# Design review: a minibinder for a Pseudomonadota N-acetyltransferase domain

The target is an N-acetyltransferase domain-containing protein from Pseudomonadota, and the binder is a 74-residue miniprotein.

Target sequence: MLTVRTATLNDLSSISVIQASCYSPEFLENEAAFASKLQQAAHTCWLACVDQQVVAYLISLPVSPDTFPQLNATEFYLAPDATMLYLHDLAVHPDYRASGAGRQLIQRVQIQARQLGFTTLSLIAVQDSSIYWQKHGFEIIDPAILNLQHKVASFGQSACLMQQVLKA

Starting binder sequence: MEEMRRRFLRILFLHLPEGIDRELAEELYQKLISFPPEKAEEKFEKIKEFFRENPDRPNTPNEELIKKVKEILS

Structure prediction before any mutation:
Amino acid sequence: MLTVRTATLNDLSSISVIQASCYSPEFLENEAAFASKLQQAAHTCWLACVDQQVVAYLISLPVSPDTFPQLNATEFYLAPDATMLYLHDLAVHPDYRASGAGRQLIQRVQIQARQLGFTTLSLIAVQDSSIYWQKHGFEIIDPAILNLQHKVASFGQSACLMQQVLKA
Amino acid sequence: MEEMRRRFLRILFLHLPEGIDRELAEELYQKLISFPPEKAEEKFEKIKEFFRENPDRPNTPNEELIKKVKEILS
């Protein structure tokens, strides 16, 4: 049975295993990077489990436009007055990609964002993933609106900033 | 439109690792807006600065964090 729960620091090794199964070595974040994010924002980071095995994670981080973490940043500090919830890293173990885990994690974060009082979710879509995210209610926006054009470009020439506006 | 209220409550929900009772969070907001606008803004900024400058916040008991917020609002 597929279940969803918030992450804890005790989940670091499980998160690292899933990351290693999903990304080539040059795109891995080290355990210090995950630990920093979980110490600051575990309550917005979610895991999907099948029979108590962690099979997917969604690292979402409260941010302002000037606190979006760089790719592979090893330090993260929760913005004092975060304005949006940023979906930093969604990974689903390859053997579980048809399980609905990704969808359930996204839906959980959408519900949580409303409960916390966010009106905006954001993410940086790479490698033509924007069509996937559009199915979840995200739209491409001009990164210059948030002064994020350089940050988005750092993810690659095809990267785009996406946003979902939530009813307050 | 309660943008300041939403921002204030959100800060409490995000920066108190053990959470906060919504009734208490609202009570703190009512205390904030009981001050004249310029002073309320000043106190709001001090609360934001407190959370910015407290790097061990995740390891600090919620009661201690809430007590500090109350002191700023006193």

The site includes a target loop spanning Y77 to A82, a helix end and adjoining loop from Q115 to T119, and nearby Q39, Q40, H43 and P62. The starting binder meets it mainly through helix 1, with further contacts from helices 2 and 3 and the loop after helix 3.

Every structure and binding effect described here is a computational prediction, not a measurement. Each candidate is built from and compared with the reference, meaning the best design up to that point.

## 1. H to F at position 15, P to R at position 55

Binder H15, in helix 1, lies against target L78 and P80 and hydrogen-bonds to the backbone of A79 and P80. Binder P55, in a loop, only grazes target Q40.

The pair is computed to be favorable and becomes the reference. F15 covers target L78, A79 and P80, while R55 rests on target Y77. Binder contacts around target D81 also shift, with R52 gaining a salt bridge and R10 losing one. A nonpolar ring plausibly suits the L78–P80 surface, though either replacement could account for the gain.

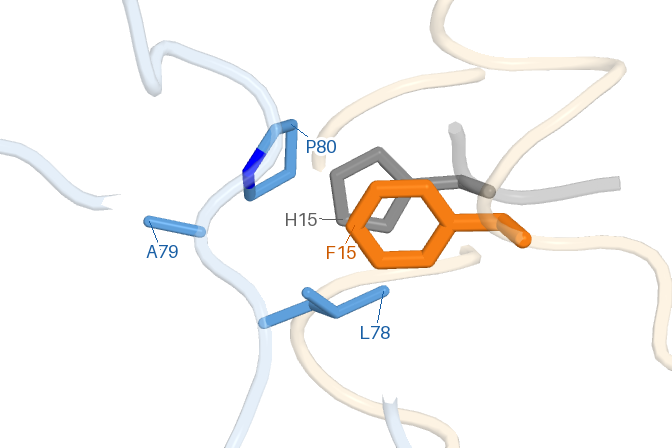
H to F at position 15 beside target L78, A79 and P80, with the old side chain gray, the new one orange and target residues blue. Throughout, dashed lines are the polar contacts of just the one model drawn; the text follows the consensus of the predictions, so the two can differ.

## 2. F to K at position 15, P to F at position 58

Binder F15 covers target L78, A79 and P80, and the binder's loop residue P58 touches target Q39.

Predicted affinity falls sharply, and the reference stands. No reliable bound arrangement emerges. A charge on that nonpolar patch is a likely cost, but losing proline may also loosen the loop.

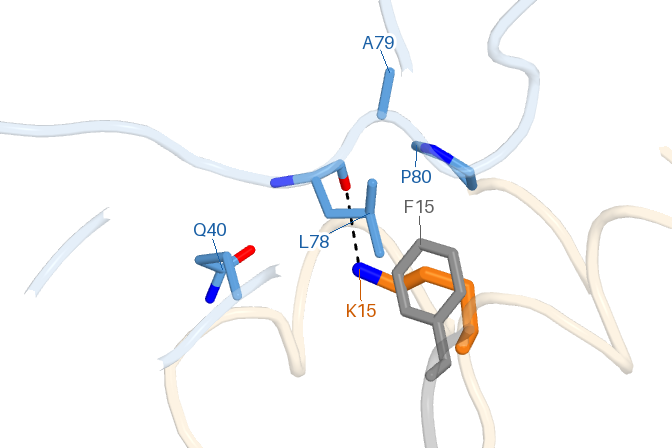
F to K at position 15, with target Q40, L78, A79 and P80.

## 3. K to I at position 48, R to F at position 57

Binder K48, in helix 3, touches target P80 and forms a salt bridge with D81. Binder R57, in the following loop, hydrogen-bonds to target Q40, including its backbone.

Together they are predicted to be advantageous, and both carry forward. I48 keeps only the P80 contact. F57 lies against target Q40 and L78, and binder R55 picks up a backbone hydrogen bond with Q40. The ring may help by extending nonpolar coverage of L78, although this candidate cannot separate the replacements.

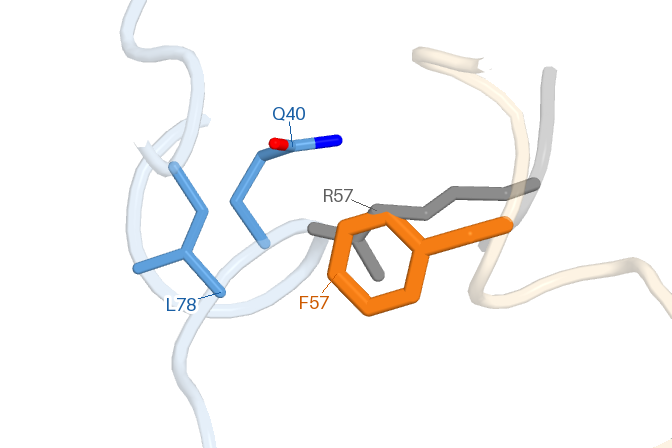
R to F at position 57, with target Q40 and L78.

## 4. L to M at position 16

Binder L16, in the loop after helix 1, has no consistent contact with the target.

The replacement is predicted to be harmless but offers no clear gain, so L16 stays. M16 makes no lasting contact either, as might be expected of a similar side chain off the interface.

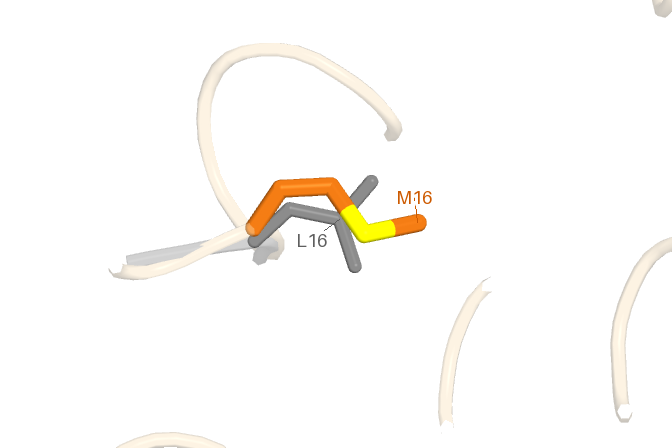
L to M at position 16, with no target residue near enough to draw.

## 5. F to H at position 15, R to N at position 52

Binder F15 sits on target L78, A79 and P80. Binder R52, in helix 3, touches target P80 and pairs with the charge of D81.

This combination is computed to be unfavorable and is dropped. H15 recovers its hydrogen bonds to the target backbone but no longer packs against A79. N52 keeps P80 and loses the salt bridge, while binder R7 forms one with D81. These polar gains apparently do not make up for what the two replacements remove.

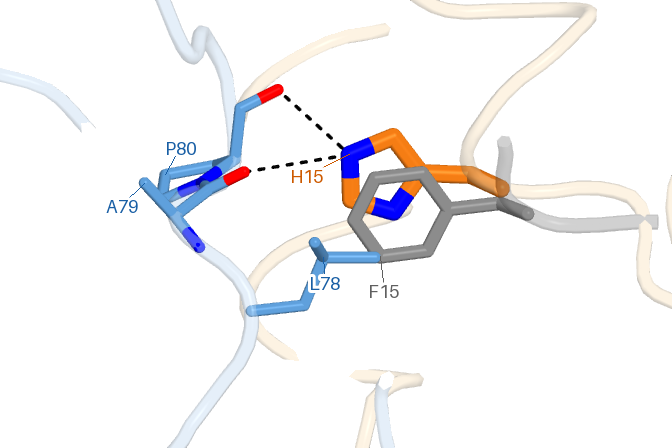
F to H at position 15, with target L78, A79 and P80.

## 6. F to L at position 15, R to L at position 55

Binder F15 spans target L78 to P80. Binder R55 rests on target Y77 and shares a backbone hydrogen bond with Q40.

The two leucines are predicted to be severely damaging, and neither is kept. The complex cannot be modelled with confidence. Leucine may be too small to stand in for the ring or too short to reach Y77.

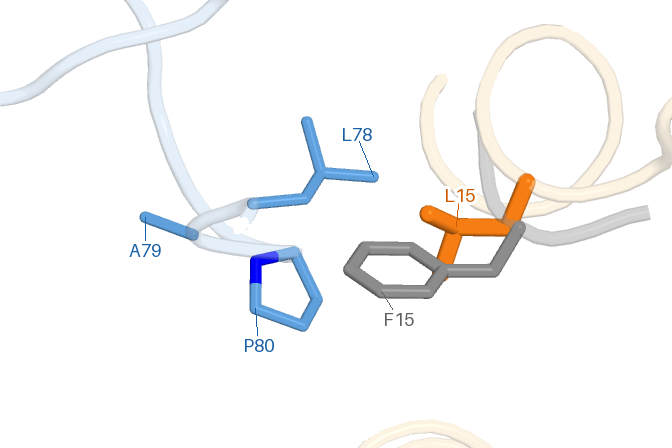
F to L at position 15, with target L78, A79 and P80.

## 7. L to H at position 14, R to E at position 55, P to E at position 58

Binder L14, in helix 1, nestles among target P62, L116 and F118 and has a backbone hydrogen bond with H43. Binder R55 contacts target Q40 and Y77, which leaves P58 just brushing target Q39 and Q40.

Predicted affinity falls steeply, leaving the reference unchanged. The binder's placement becomes uncertain. A polar histidine in a hydrophobic pocket is one plausible cause, and the added negative charge in the loop is another.

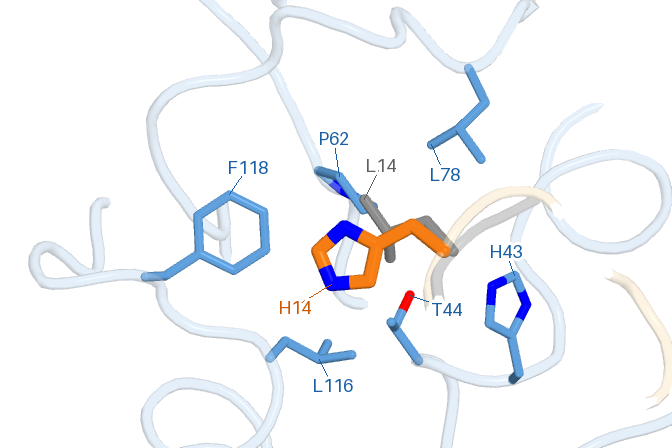
L to H at position 14, overlaid on the reference pose, with target H43, T44, P62, L78, L116 and F118.

## 8. I to M at position 11, F to Y at position 13, D to N at position 56

In helix 1, binder I11 touches target P80 and binder F13 touches target L116. Binder D56, in the loop, has no regular partner on the target.

The set is predicted to be helpful and becomes the reference. M11 and Y13 keep the same partners, and N56 stays off the target. The contacts do not explain the gain, and no single replacement can take the credit.

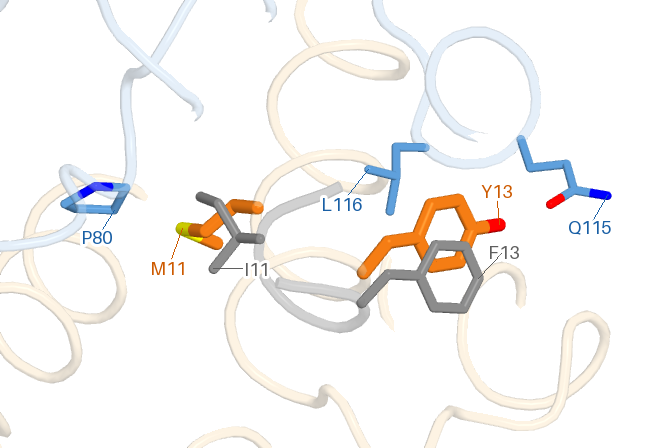
F to Y at position 13 and I to M at position 11, with target P80, Q115 and L116.

## 9. R to S at position 10, M to Q at position 11, F to S at position 15

Binder R10 hydrogen-bonds to the backbone of target A82 and G117 while lying along L116 and F118. Binder M11 touches target P80, and F15 covers target L78 to P80.

The candidate is computed to be strongly unfavorable and is set aside. It yields no dependable pose, probably because helix 1 gives up both long-reaching hydrogen bonds and much of its nonpolar face.

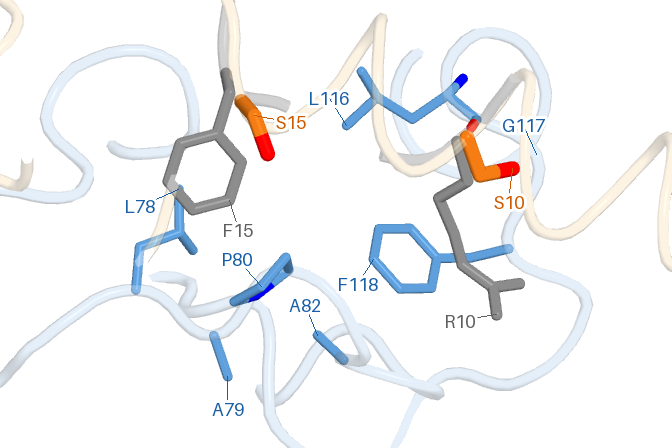
R to S at position 10 and F to S at position 15, overlaid on the reference pose, with target L78, A79, P80, A82, L116, G117 and F118.

## 10. Y to A at position 13, F to S at position 57

Binder Y13 leans on target L116, and binder F57 on target Q40 and L78.

Removing both rings is predicted to be very harmful, so the reference keeps them. A13 only skims target H43 and L116, and S57 has no stable contact. The small side chains likely leave two separate patches uncovered.

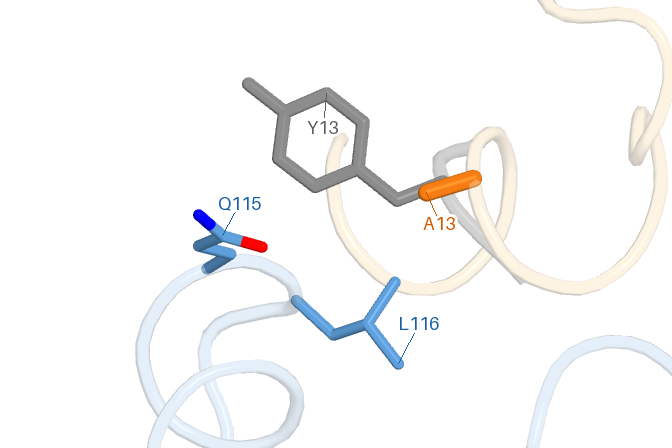
Y to A at position 13, with target Q115 and L116.

## 11. F to M at position 57

Binder F57 bridges target Q40 and L78 from the loop.

With this one replacement, predicted affinity falls, and F57 is retained. M57 holds neither contact consistently. Hydrophobicity alone therefore seems insufficient, and a flat, rigid ring may settle on this surface better than a flexible chain.

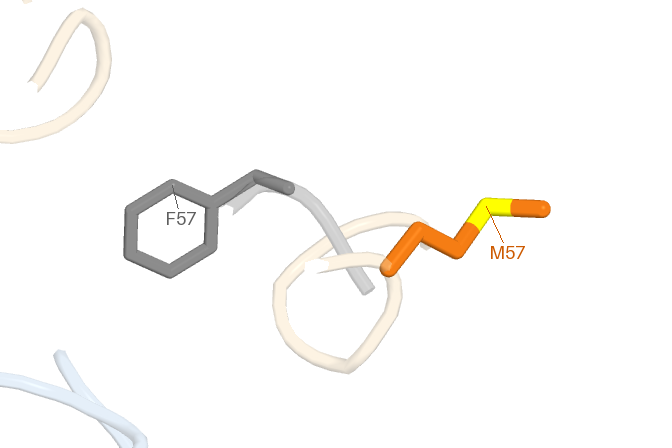
F to M at position 57, with the old binder overlaid on the new pose and no target residue near enough to draw.

## 12. R to Y at position 10, P to T at position 17, R to W at position 55

Binder R10 links the backbone of target A82 and G117 and touches L116 and F118. The binder's loop residue P17 sits against target H43, and R55 meets target Q40 and Y77.

These replacements are predicted to be highly damaging and go no further. No trustworthy complex results. Tyrosine probably cannot reproduce arginine's hydrogen bonds, though both loop replacements may contribute.

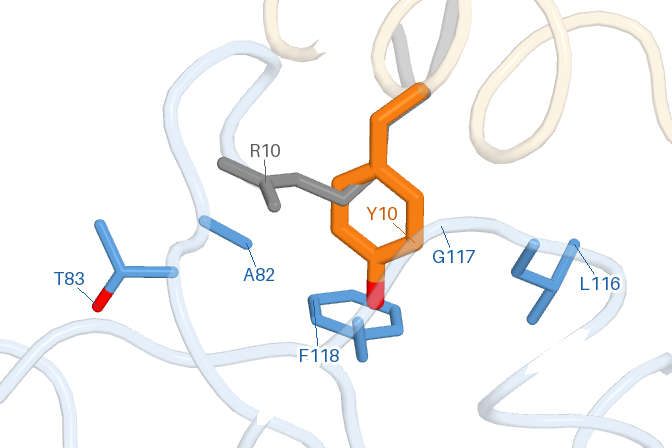
R to Y at position 10, overlaid on the reference pose, with target A82, T83, L116, G117 and F118.

## 13. F to Y at position 15

Binder F15 presents its ring to target L78, A79 and P80.

The added hydroxyl is computed to be very unfavorable, and F15 remains. Y15 hydrogen-bonds to the target L78 backbone and still touches L78 and P80, but loses A79. Binder L14 also loses target F118. Accommodating the hydroxyl may shift the ring and its neighbor, costing more than the new bond returns.

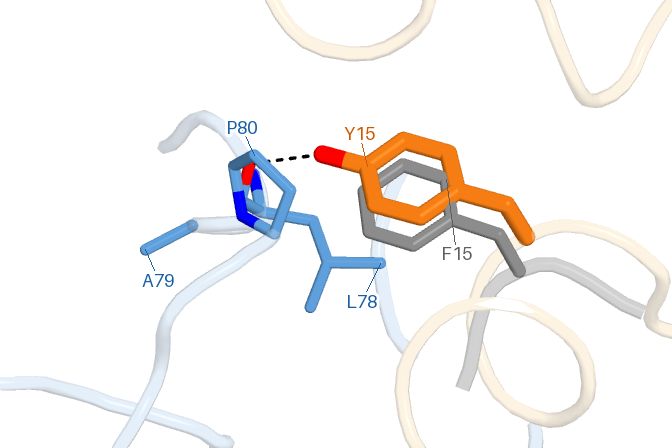
F to Y at position 15, with target L78, A79 and P80.

## 14. L to M at position 14, R to W at position 55

Binder L14 occupies the pocket of target P62, L116 and F118, with a backbone hydrogen bond to H43. Binder R55 contacts target Q40 and Y77.

Predicted affinity falls a long way, and the reference holds. M14 keeps H43, P62 and F118 but trades L116 for P80 and A82. W55 leaves Y77 for Q40 and L78, both of which binder F57 loses. Tryptophan appears to displace F57, though the altered pocket fit could matter as well.

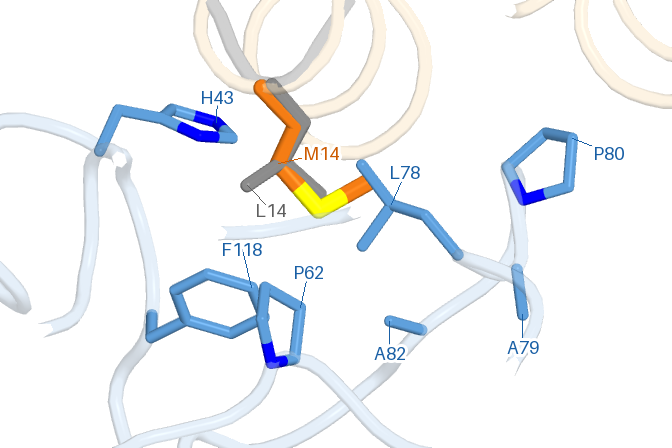
L to M at position 14, with target H43, P62, L78, A79, P80, A82 and F118.

## 15. R to Q at position 10, R to K at position 52

Binder R10 hydrogen-bonds to the backbone of target A82 and G117 and lies on L116 and F118. Binder R52 touches target P80 and forms a salt bridge with D81.

The pair is predicted to be severely harmful and is discarded. Q10 keeps F118 but bonds to the L116 backbone in place of A82 and G117. K52 touches P80 without the salt bridge, and binder Y13 loses target L116. Arginine's reach and multiple hydrogen-bond donors may matter at either position.

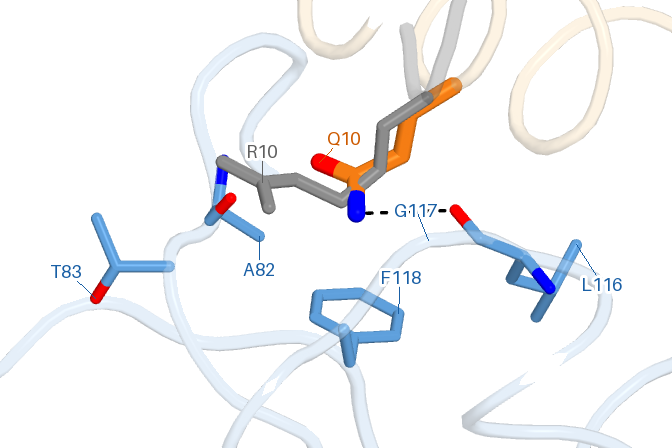
R to Q at position 10, with target A82, T83, L116, G117 and F118.

## 16. R to W at position 6, L to I at position 14, F to L at position 15

Binder R6, in helix 1, touches target T119. Binder L14 meets target H43, P62, L116 and F118, and F15 covers target L78 to P80.

The candidate is computed to be strongly unfavorable and is not adopted. W6 touches target G117 instead, and I14 keeps leucine's partners. L15 loses target A79, and binder F57 loses target Q40. Reduced coverage at position 15 fits the earlier candidates, but its share of the loss is unknown.

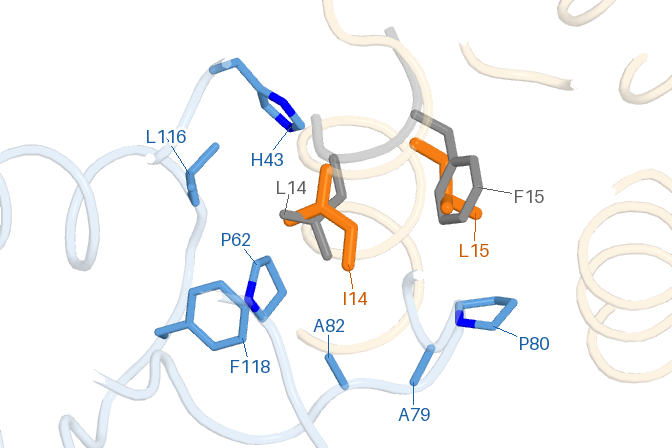
L to I at position 14 and F to L at position 15, with target H43, P62, A79, P80, A82, L116 and F118.

## 17. I to K at position 48

Binder I48 touches target P80 from helix 3, and the replacement restores the starting residue.

Predicted affinity rises, and this candidate becomes the reference. K48 lies against both target P80 and D81, while binder F51 loses its P80 contact. Lysine may suit this spot by covering proline with its chain and bringing positive charge near D81, although no salt bridge is seen. This suggests that the gain in candidate 3 came from F57.

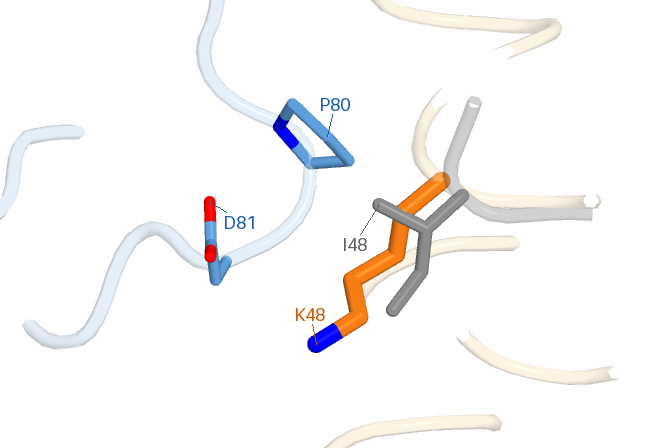
I to K at position 48, with target P80 and D81.

## The final design

Candidate 17 is the best overall, with a confidently modelled interface and a far better predicted outcome than the start. It carries the replacements M11, Y13, F15, R55, N56 and F57.

Final binder sequence: MEEMRRRFLRMLYLFLPEGIDRELAEELYQKLISFPPEKAEEKFEKIKEFFRENRNFPNTPNEELIKKVKEILS

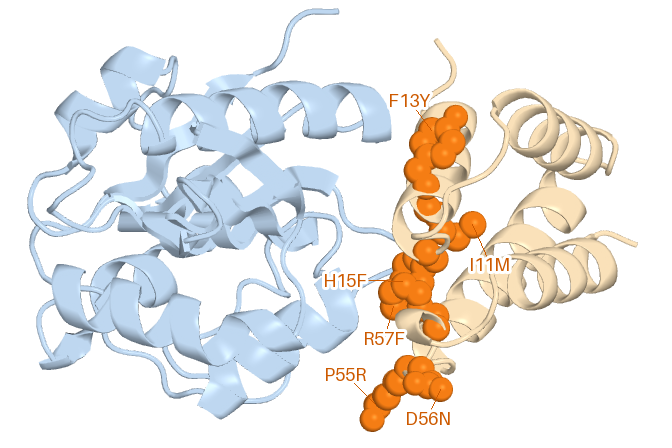
The final complex, with the target pale blue, the binder pale orange and side chains that differ from the start as orange spheres.

## What the predictions favor

Helix 1 carries the center of the interface. The predictions favor phenylalanine at binder position 15, over target L78, A79 and P80, where even tyrosine is computed to be very unfavorable. They also favor L14 in the pocket of target P62, L116 and F118, and R10 reaching the backbone of target A82 and G117, although those two were replaced only in combinations. Alongside them, M11 covers target P80 and an aromatic ring at position 13 covers L116.

Outside helix 1, single replacements support phenylalanine over methionine at binder position 57, against target Q40 and L78, and lysine over isoleucine at position 48, beside target P80 and D81. Arginines at positions 52 and 55, near target P80 and Y77 respectively, are worth keeping on less direct evidence.

The predictions argue against polar or smaller residues at positions 15 and 57, a shorter side chain at 10, and bulk at 55 that could crowd out F57. Above all, avoid trading close nonpolar packing on target L78 to P80 for an extra hydrogen bond.